# Minibinder design against a Vanrija ABM domain-containing protein

Target sequence: MVWVTAAARQPPSPTHTMVFALVASFRAVDAAAAERIVDLLGKVRNFALSADEPGTLVYNPARKAADSLDFVVYEEYVDQAALGAHVTSTQFKTLEGEADKLFVGGKEGLKIEYVNRF

Starting binder: SKFSLIYRIVSRLVEEAKKGNLDIDEAIDTVNVILRKLEGEDDEDEEEQKELIRMLYELLRELEELRERQQ

Computed backbone of the complex, before any changes:
Amino acid sequence: MVWVTAAARQPPSPTHTMVFALVASFRAVDAAAAERIVDLLGKVRNFALSADEPGTLVYNPARKAADSLDFVVYEEYVDQAALGAHVTSTQFKTLEGEADKLFVGGKEGLKIEYVNRF
Amino acid sequence: SKFSLIYRIVSRLVEEAKKGNLDIDEAIDTVNVILRKLEGEDDEDEEEQKELIRMLYELLRELEELRERQQ
């Protein structure tokens, strides 16, 4: 019997180093929370791009508009395990400790989409 | 919410691995990296951290069972 799921996936074209990528999104509860999130995400980004997280390749926080309450973070890692190192960092834990007060929906307001960079 | 951001990130990873959108072996490695970091920390007295660790082991078991079914 032929494996339909195995046959359905197309292999990528000539290989380059594959990265592990994701988009995180969430909404600040108000403008003051948004300013706090900017500060906290700046510290997360600075550490993520430091020599102490060598597996983090890209960490780009952004707002959907300059004064928007809606945030997105585009992230790339050398592999999935490097994401594990990132989410256990002290800077990430500091953000986590405040998320229930800062995010609409608290920690449950965080949305994660794993994506394939092309 | 009772769940940490770590659990939300990892549970979403496991969902995508179950759909075949992410590599199962890499997902298992990711969960193990997180577990080693959490278990190596001196702050293990919190009931919430112990519960997180328990829930992550449940996800790990799901991934390992899925890997065995694909052999």

All structures and binding effects here are inferred by computation, not observed.

## p.Ile9Arg + p.Glu16Met + p.Gly20Leu

In the binder's first helix, Ile9 sits against target Leu83, Val87, Phe92, Leu110 and Ile112, and Glu16 grazes target Tyr114. Loop residue Gly20 has no steady contact. Under these changes, predicted affinity goes down, and the starting binder remains the working design.

The candidate cannot be placed reliably. Burying a charge among hydrophobic residues is a likely cause, though Arg9 is not tested alone.

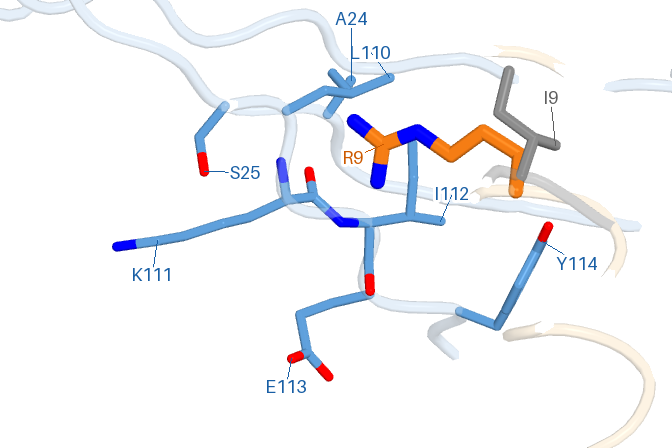
p.Ile9Arg overlaid on the earlier pose near target Leu110, Ile112 and Tyr114, with the old side chain gray, the new one orange and target residues blue. Here and below, any dashes link polar atoms that lie close in one sampled model; some don't hold up in repeat predictions, and the text doesn't count them.

## p.Ile34Met

Binder Ile34, in the second helix, rests on target Gly84, Val87 and Thr88. Introducing methionine decreases predicted affinity, so isoleucine stays.

The binding pose becomes uncertain. A compact, branched side chain may fit this helix surface better than a long, flexible one.

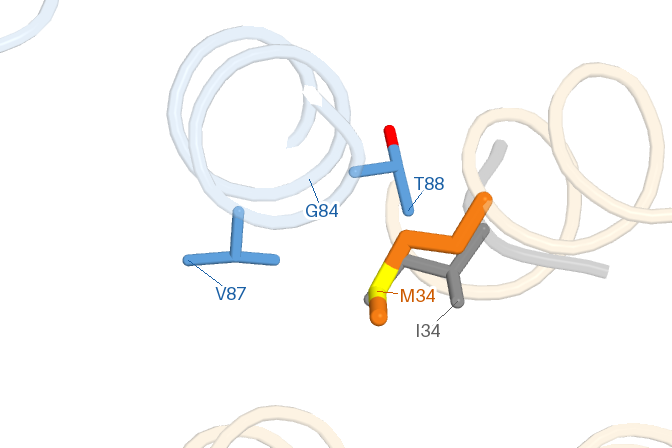
p.Ile34Met beside target Gly84, Val87 and Thr88.

## p.Ile9Lys + p.Glu26Asp + p.Lys37Glu

Binder Ile9 occupies the hydrophobic patch, while second-helix Glu26 and Lys37 touch target Gln80 and Thr88, respectively. Should the binder carry these changes, its affinity is expected to fall sharply, and none is kept.

No dependable pose emerges. A buried charge at position 9 is again suspect, but the other changes may contribute.

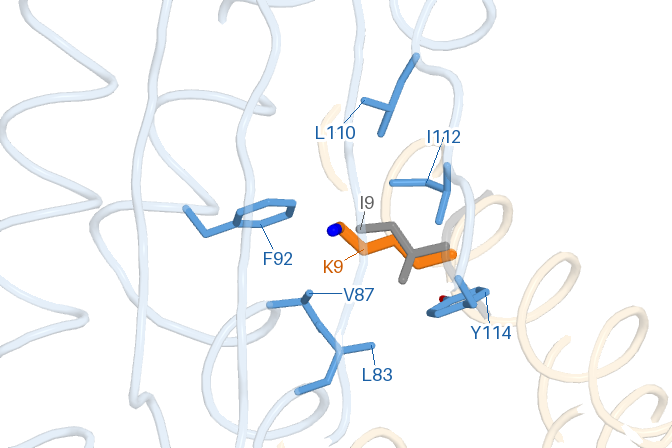
p.Ile9Lys overlaid on the earlier pose near target Leu83, Val87, Phe92 and Ile112.

## p.Arg12Lys + p.Leu13Met + p.Glu16Asp

Binder Arg12 lies along target Ile112 and Tyr114, hydrogen-bonds to the Ile112 backbone and forms a salt bridge with Glu113. Binder Leu13 meets target Phe20, Gln80 and Tyr114, which binder Glu16 also grazes. The predictions mark this candidate as probably a better binder, and it becomes the working design.

Lys12 keeps the packing and salt bridge but loses the hydrogen bond. Met13 retains only Tyr114, and Asp16 still just brushes it. Binder Asp29 and Val33 now reach target Gln80, while binder Ile9 loses Val87 and Leu110. The helices may settle differently, but no single change can be credited.

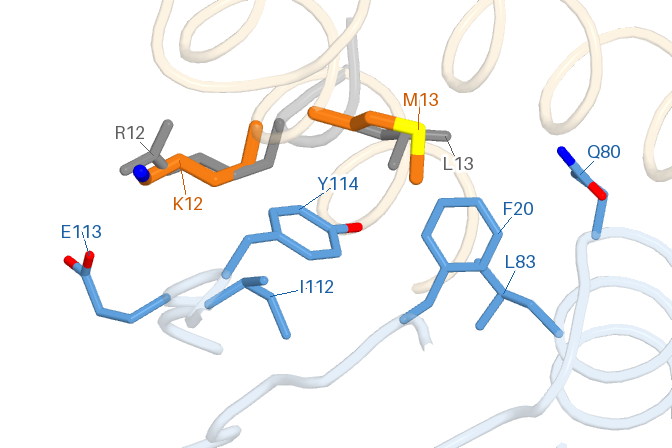
p.Arg12Lys and p.Leu13Met with target Phe20, Gln80, Ile112, Glu113 and Tyr114.

## p.Leu5Phe

Binder Leu5, early in the first helix, sits in a pocket of target Phe92, Glu96, Ala99, Phe103, Lys107 and Leu110, with a backbone hydrogen bond to Glu96. The variant is predicted to be strongly affinity-enhancing and is carried forward.

Phe5 keeps these contacts and adds target Leu95, while binder Ile9 regains target Val87. The larger ring probably fills the pocket more completely and suits its aromatic lining.

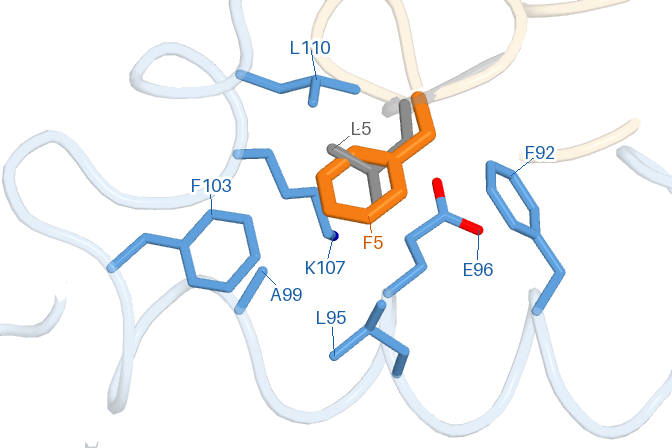
p.Leu5Phe among target Phe92, Leu95, Phe103 and Leu110.

## p.Phe3Leu

Binder Phe3, in the N-terminal loop, leans on target Glu108. With leucine here, predicted affinity holds about steady, and the working design is unchanged.

Leu3 touches target Lys107 as well as Glu108. This charged edge seems to have no particular need for a ring.

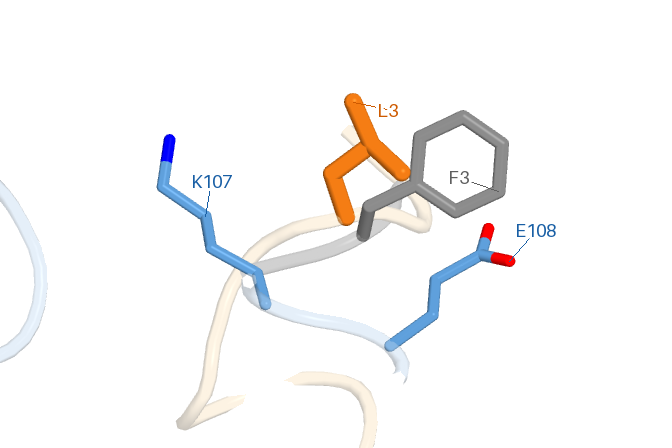
p.Phe3Leu beside target Lys107 and Glu108.

## p.Met13Ile

Binder Met13 lies against target Tyr114. Introducing isoleucine greatly decreases predicted affinity, so methionine stays.

Ile13 still touches Tyr114, and binder Asp29 loses target Gln80, which hardly explains so large a drop. Branching next to the backbone, absent in both methionine and leucine, may be awkward here.

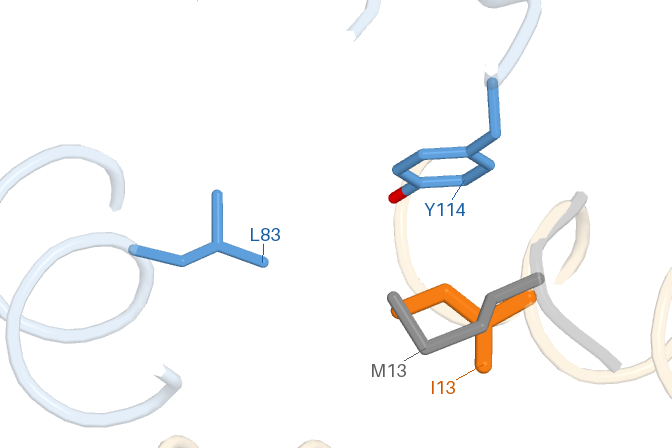
p.Met13Ile near target Leu83 and Tyr114.

## p.Lys12Ile

Binder Lys12 runs along target Ile112 and Tyr114 and pairs with Glu113. Should the binder carry isoleucine instead, its modelled affinity falls, and the change is dropped.

Ile12 keeps the packing but cannot form the salt bridge, although binder Met13 gains target Phe20. A positive charge near Glu113 probably matters.

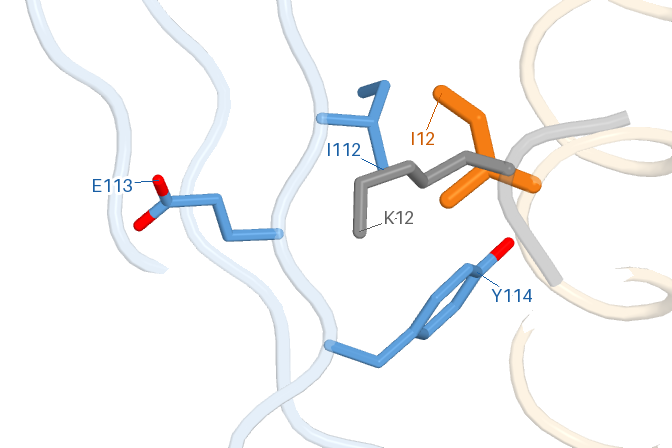
p.Lys12Ile against target Ile112, Glu113 and Tyr114.

## p.Phe5Glu

Binder Phe5 fills the pocket around target Phe92, Leu95 and Phe103. This candidate is computed to be a far worse binder and is set aside.

The binder adopts a different pose, leaving Glu5 near the like charge of target Asp79. A carboxylate is presumably unwelcome in a largely hydrophobic pocket bordered by target Glu96.

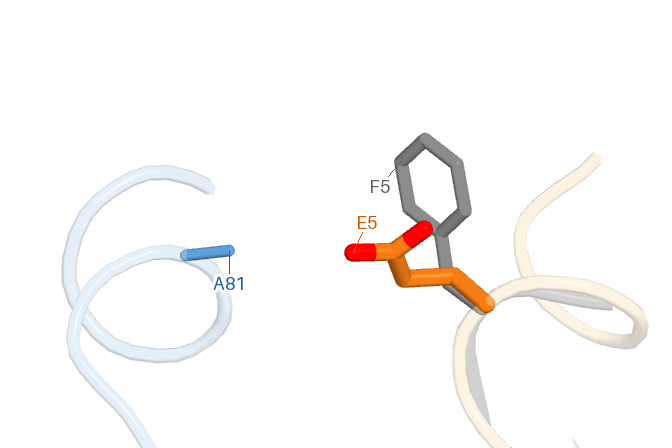
p.Phe5Glu near target Ala81, with the previous binder overlaid on the new pose.

## p.Phe3Leu + p.Asp29Asn + p.Ile34Lys

Binder Phe3, Asp29 and Ile34 touch target Glu108, Gln80 and Val87, respectively. The variant is predicted to be strongly affinity-lowering and is not kept.

Its placement on the target is unreliable. Leu3 is neutral alone, which points to the other changes. A long, charged Lys34 against hydrophobic Val87 is the likelier cause, though Asn29 cannot be excluded.

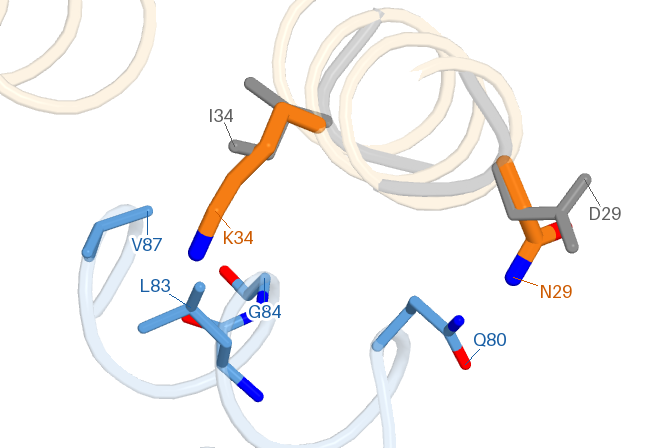
p.Ile34Lys and p.Asp29Asn overlaid on the earlier pose near target Gln80, Gly84 and Val87.

## p.Lys12Arg

Binder Lys12 spans target Ile112 and Tyr114 and forms the salt bridge to Glu113. Under this reversion, predicted affinity holds about steady, and lysine stays.

Arg12 recovers the hydrogen bond to the Ile112 backbone and lies against Glu113 without a salt bridge. Either long, basic side chain seems to serve, so the earlier gain more likely comes from Met13, Asp16 or the combination.

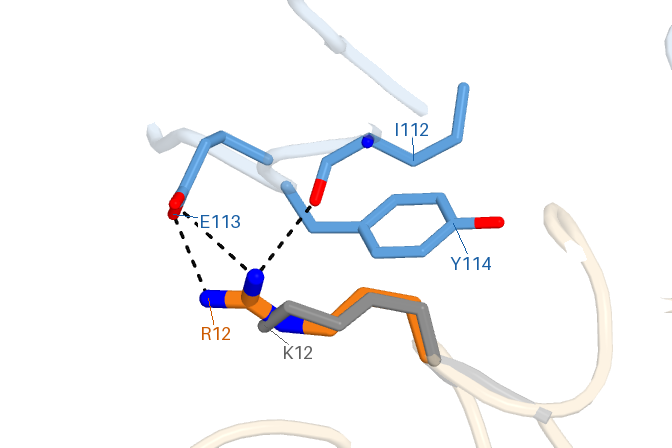
p.Lys12Arg along target Ile112, Glu113 and Tyr114.

## p.Ala27Ser

Binder Ala27, in the second helix, has no steady target contact in the working design. Introducing serine increases predicted affinity, and the change is adopted.

Ser27 hydrogen-bonds to target Gln80, a plausible source of the gain, since a hydroxyl adds a polar partner with little bulk. Binder Met13, Leu22 and Glu26 also gain target Leu83, Phe20 and Gln80, respectively, while binder Asp29 and Val33 lose Gln80.

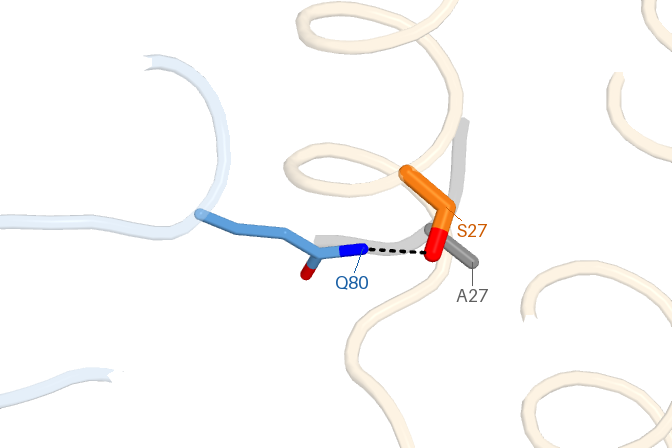
p.Ala27Ser beside target Gln80.

## p.Phe3Asn + p.Glu46Pro + p.Glu64Leu

Binder Phe3 touches target Glu108, while Glu46 and Glu64, in the binder's third helix, make no lasting target contact. Should the binder carry these changes, its affinity is expected to stay about the same. The working design stands.

Asn3 meets target Lys107 and Glu108, and Pro46 and Leu64 remain off the interface. Binder Arg8 loses its hydrogen bond to Lys107 at no apparent cost.

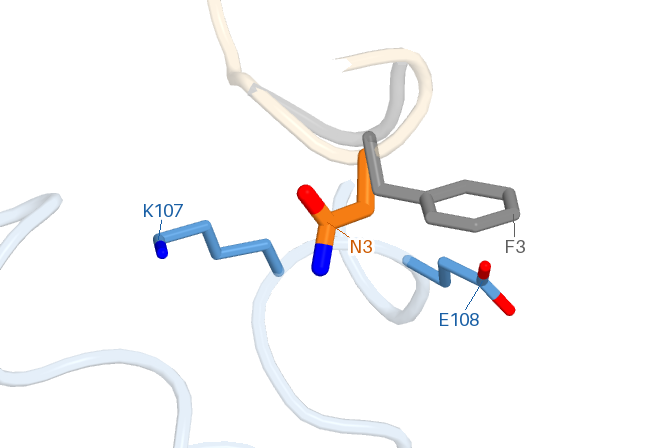
p.Phe3Asn beside target Lys107 and Glu108.

## p.Arg8Ser

Binder Arg8, in the first helix, hydrogen-bonds to the backbone of target Lys107, Glu108 and Leu110. The predictions suggest that serine is a neutral change, and arginine is retained.

Ser8 only skims Lys107 and Leu110. The lost bonds may do little more than repay the cost of desolvating and ordering an arginine.

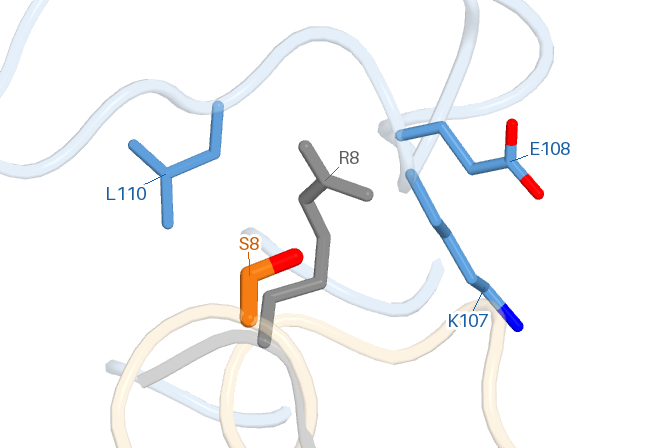
p.Arg8Ser near target Lys107, Glu108 and Leu110.

## p.Phe5Asn + p.Lys37Tyr + p.Leu38Ile

Binder Phe5 fills its pocket, Lys37 rests on target Ala85 and Thr88, and Leu38 grazes target Thr88 and Lys93. The variant is predicted to lower affinity greatly and is discarded.

Asn5 loses target Leu95, Ala99, Phe103 and Lys107. Tyr37 adds target Gly84, and Ile38 brushes only Thr88. A small polar residue underfilling the pocket is the likeliest cause, though it is not isolated.

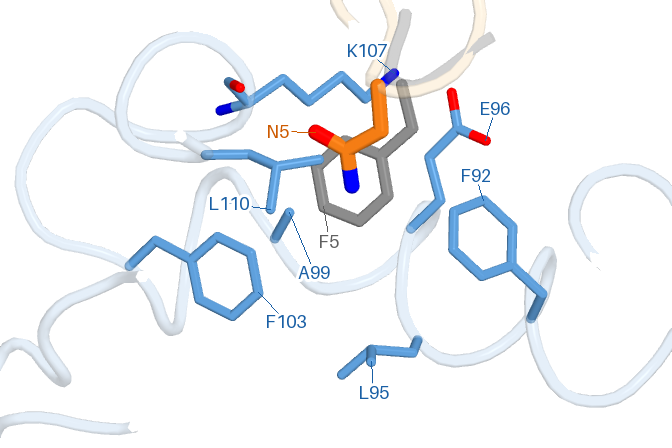
p.Phe5Asn among target Phe92, Leu95, Phe103 and Leu110.

## p.Phe5Met + p.Lys12Ala + p.Glu26Ala

Binder Phe5 reaches target Leu95 and Ala99 in the pocket, Lys12 pairs with target Glu113, and Glu26 touches target Gln80. Under these changes, predicted affinity goes down, and the working design is kept.

Met5 stays in the pocket but misses Leu95 and Ala99. Ala12 loses Glu113 and Tyr114, while Ala26 still meets Gln80. Both the looser filling and the missing charge could contribute.

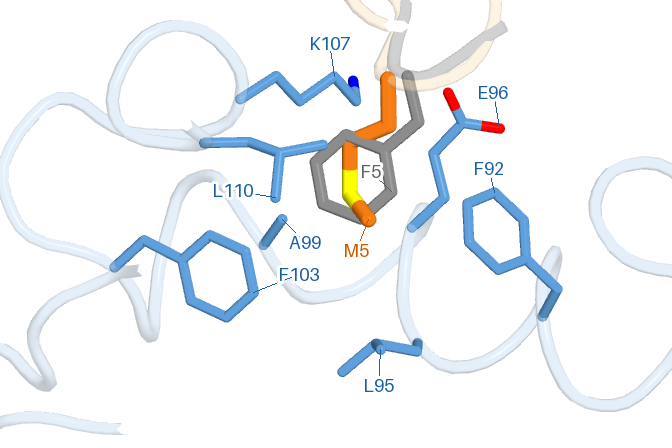
p.Phe5Met among target Phe92, Leu95, Ala99 and Phe103.

## Final design

The best design carries p.Leu5Phe + p.Arg12Lys + p.Leu13Met + p.Glu16Asp + p.Ala27Ser. It is predicted to bind far better than the starting binder, with a confidently modelled interface.

Final binder: SKFSFIYRIVSKMVEDAKKGNLDIDESIDTVNVILRKLEGEDDEDEEEQKELIRMLYELLRELEELRERQQ

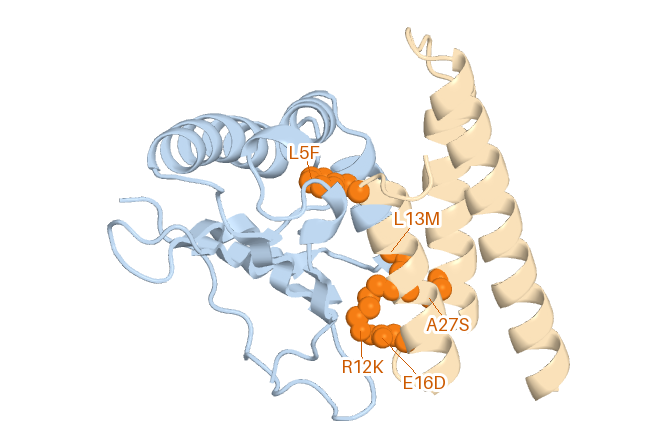
The final complex, with the target pale blue, the binder pale orange and side chains that differ from the start as orange spheres.

## What the target wants from a binder

On the binder's first helix, the predictions favor a large aromatic residue at position 5, filling the pocket of target Phe92, Leu95 and Phe103. They also favor a hydrophobic residue at 9 against target Val87, Phe92 and Ile112, lysine or arginine at 12 near Glu113, and methionine at 13 against Leu83 and Tyr114. On the second helix, they favor serine at 27 to bond with target Gln80, and compact isoleucine at 34 against Gly84 and Val87.

Binder positions 3 and 8 appear tolerant. Avoid glutamate at 5, isoleucine at 12 or 13, and methionine at 34. Asparagine at 5 and positive charges at 9 or 34 also look unfavorable, although they appear only alongside other changes.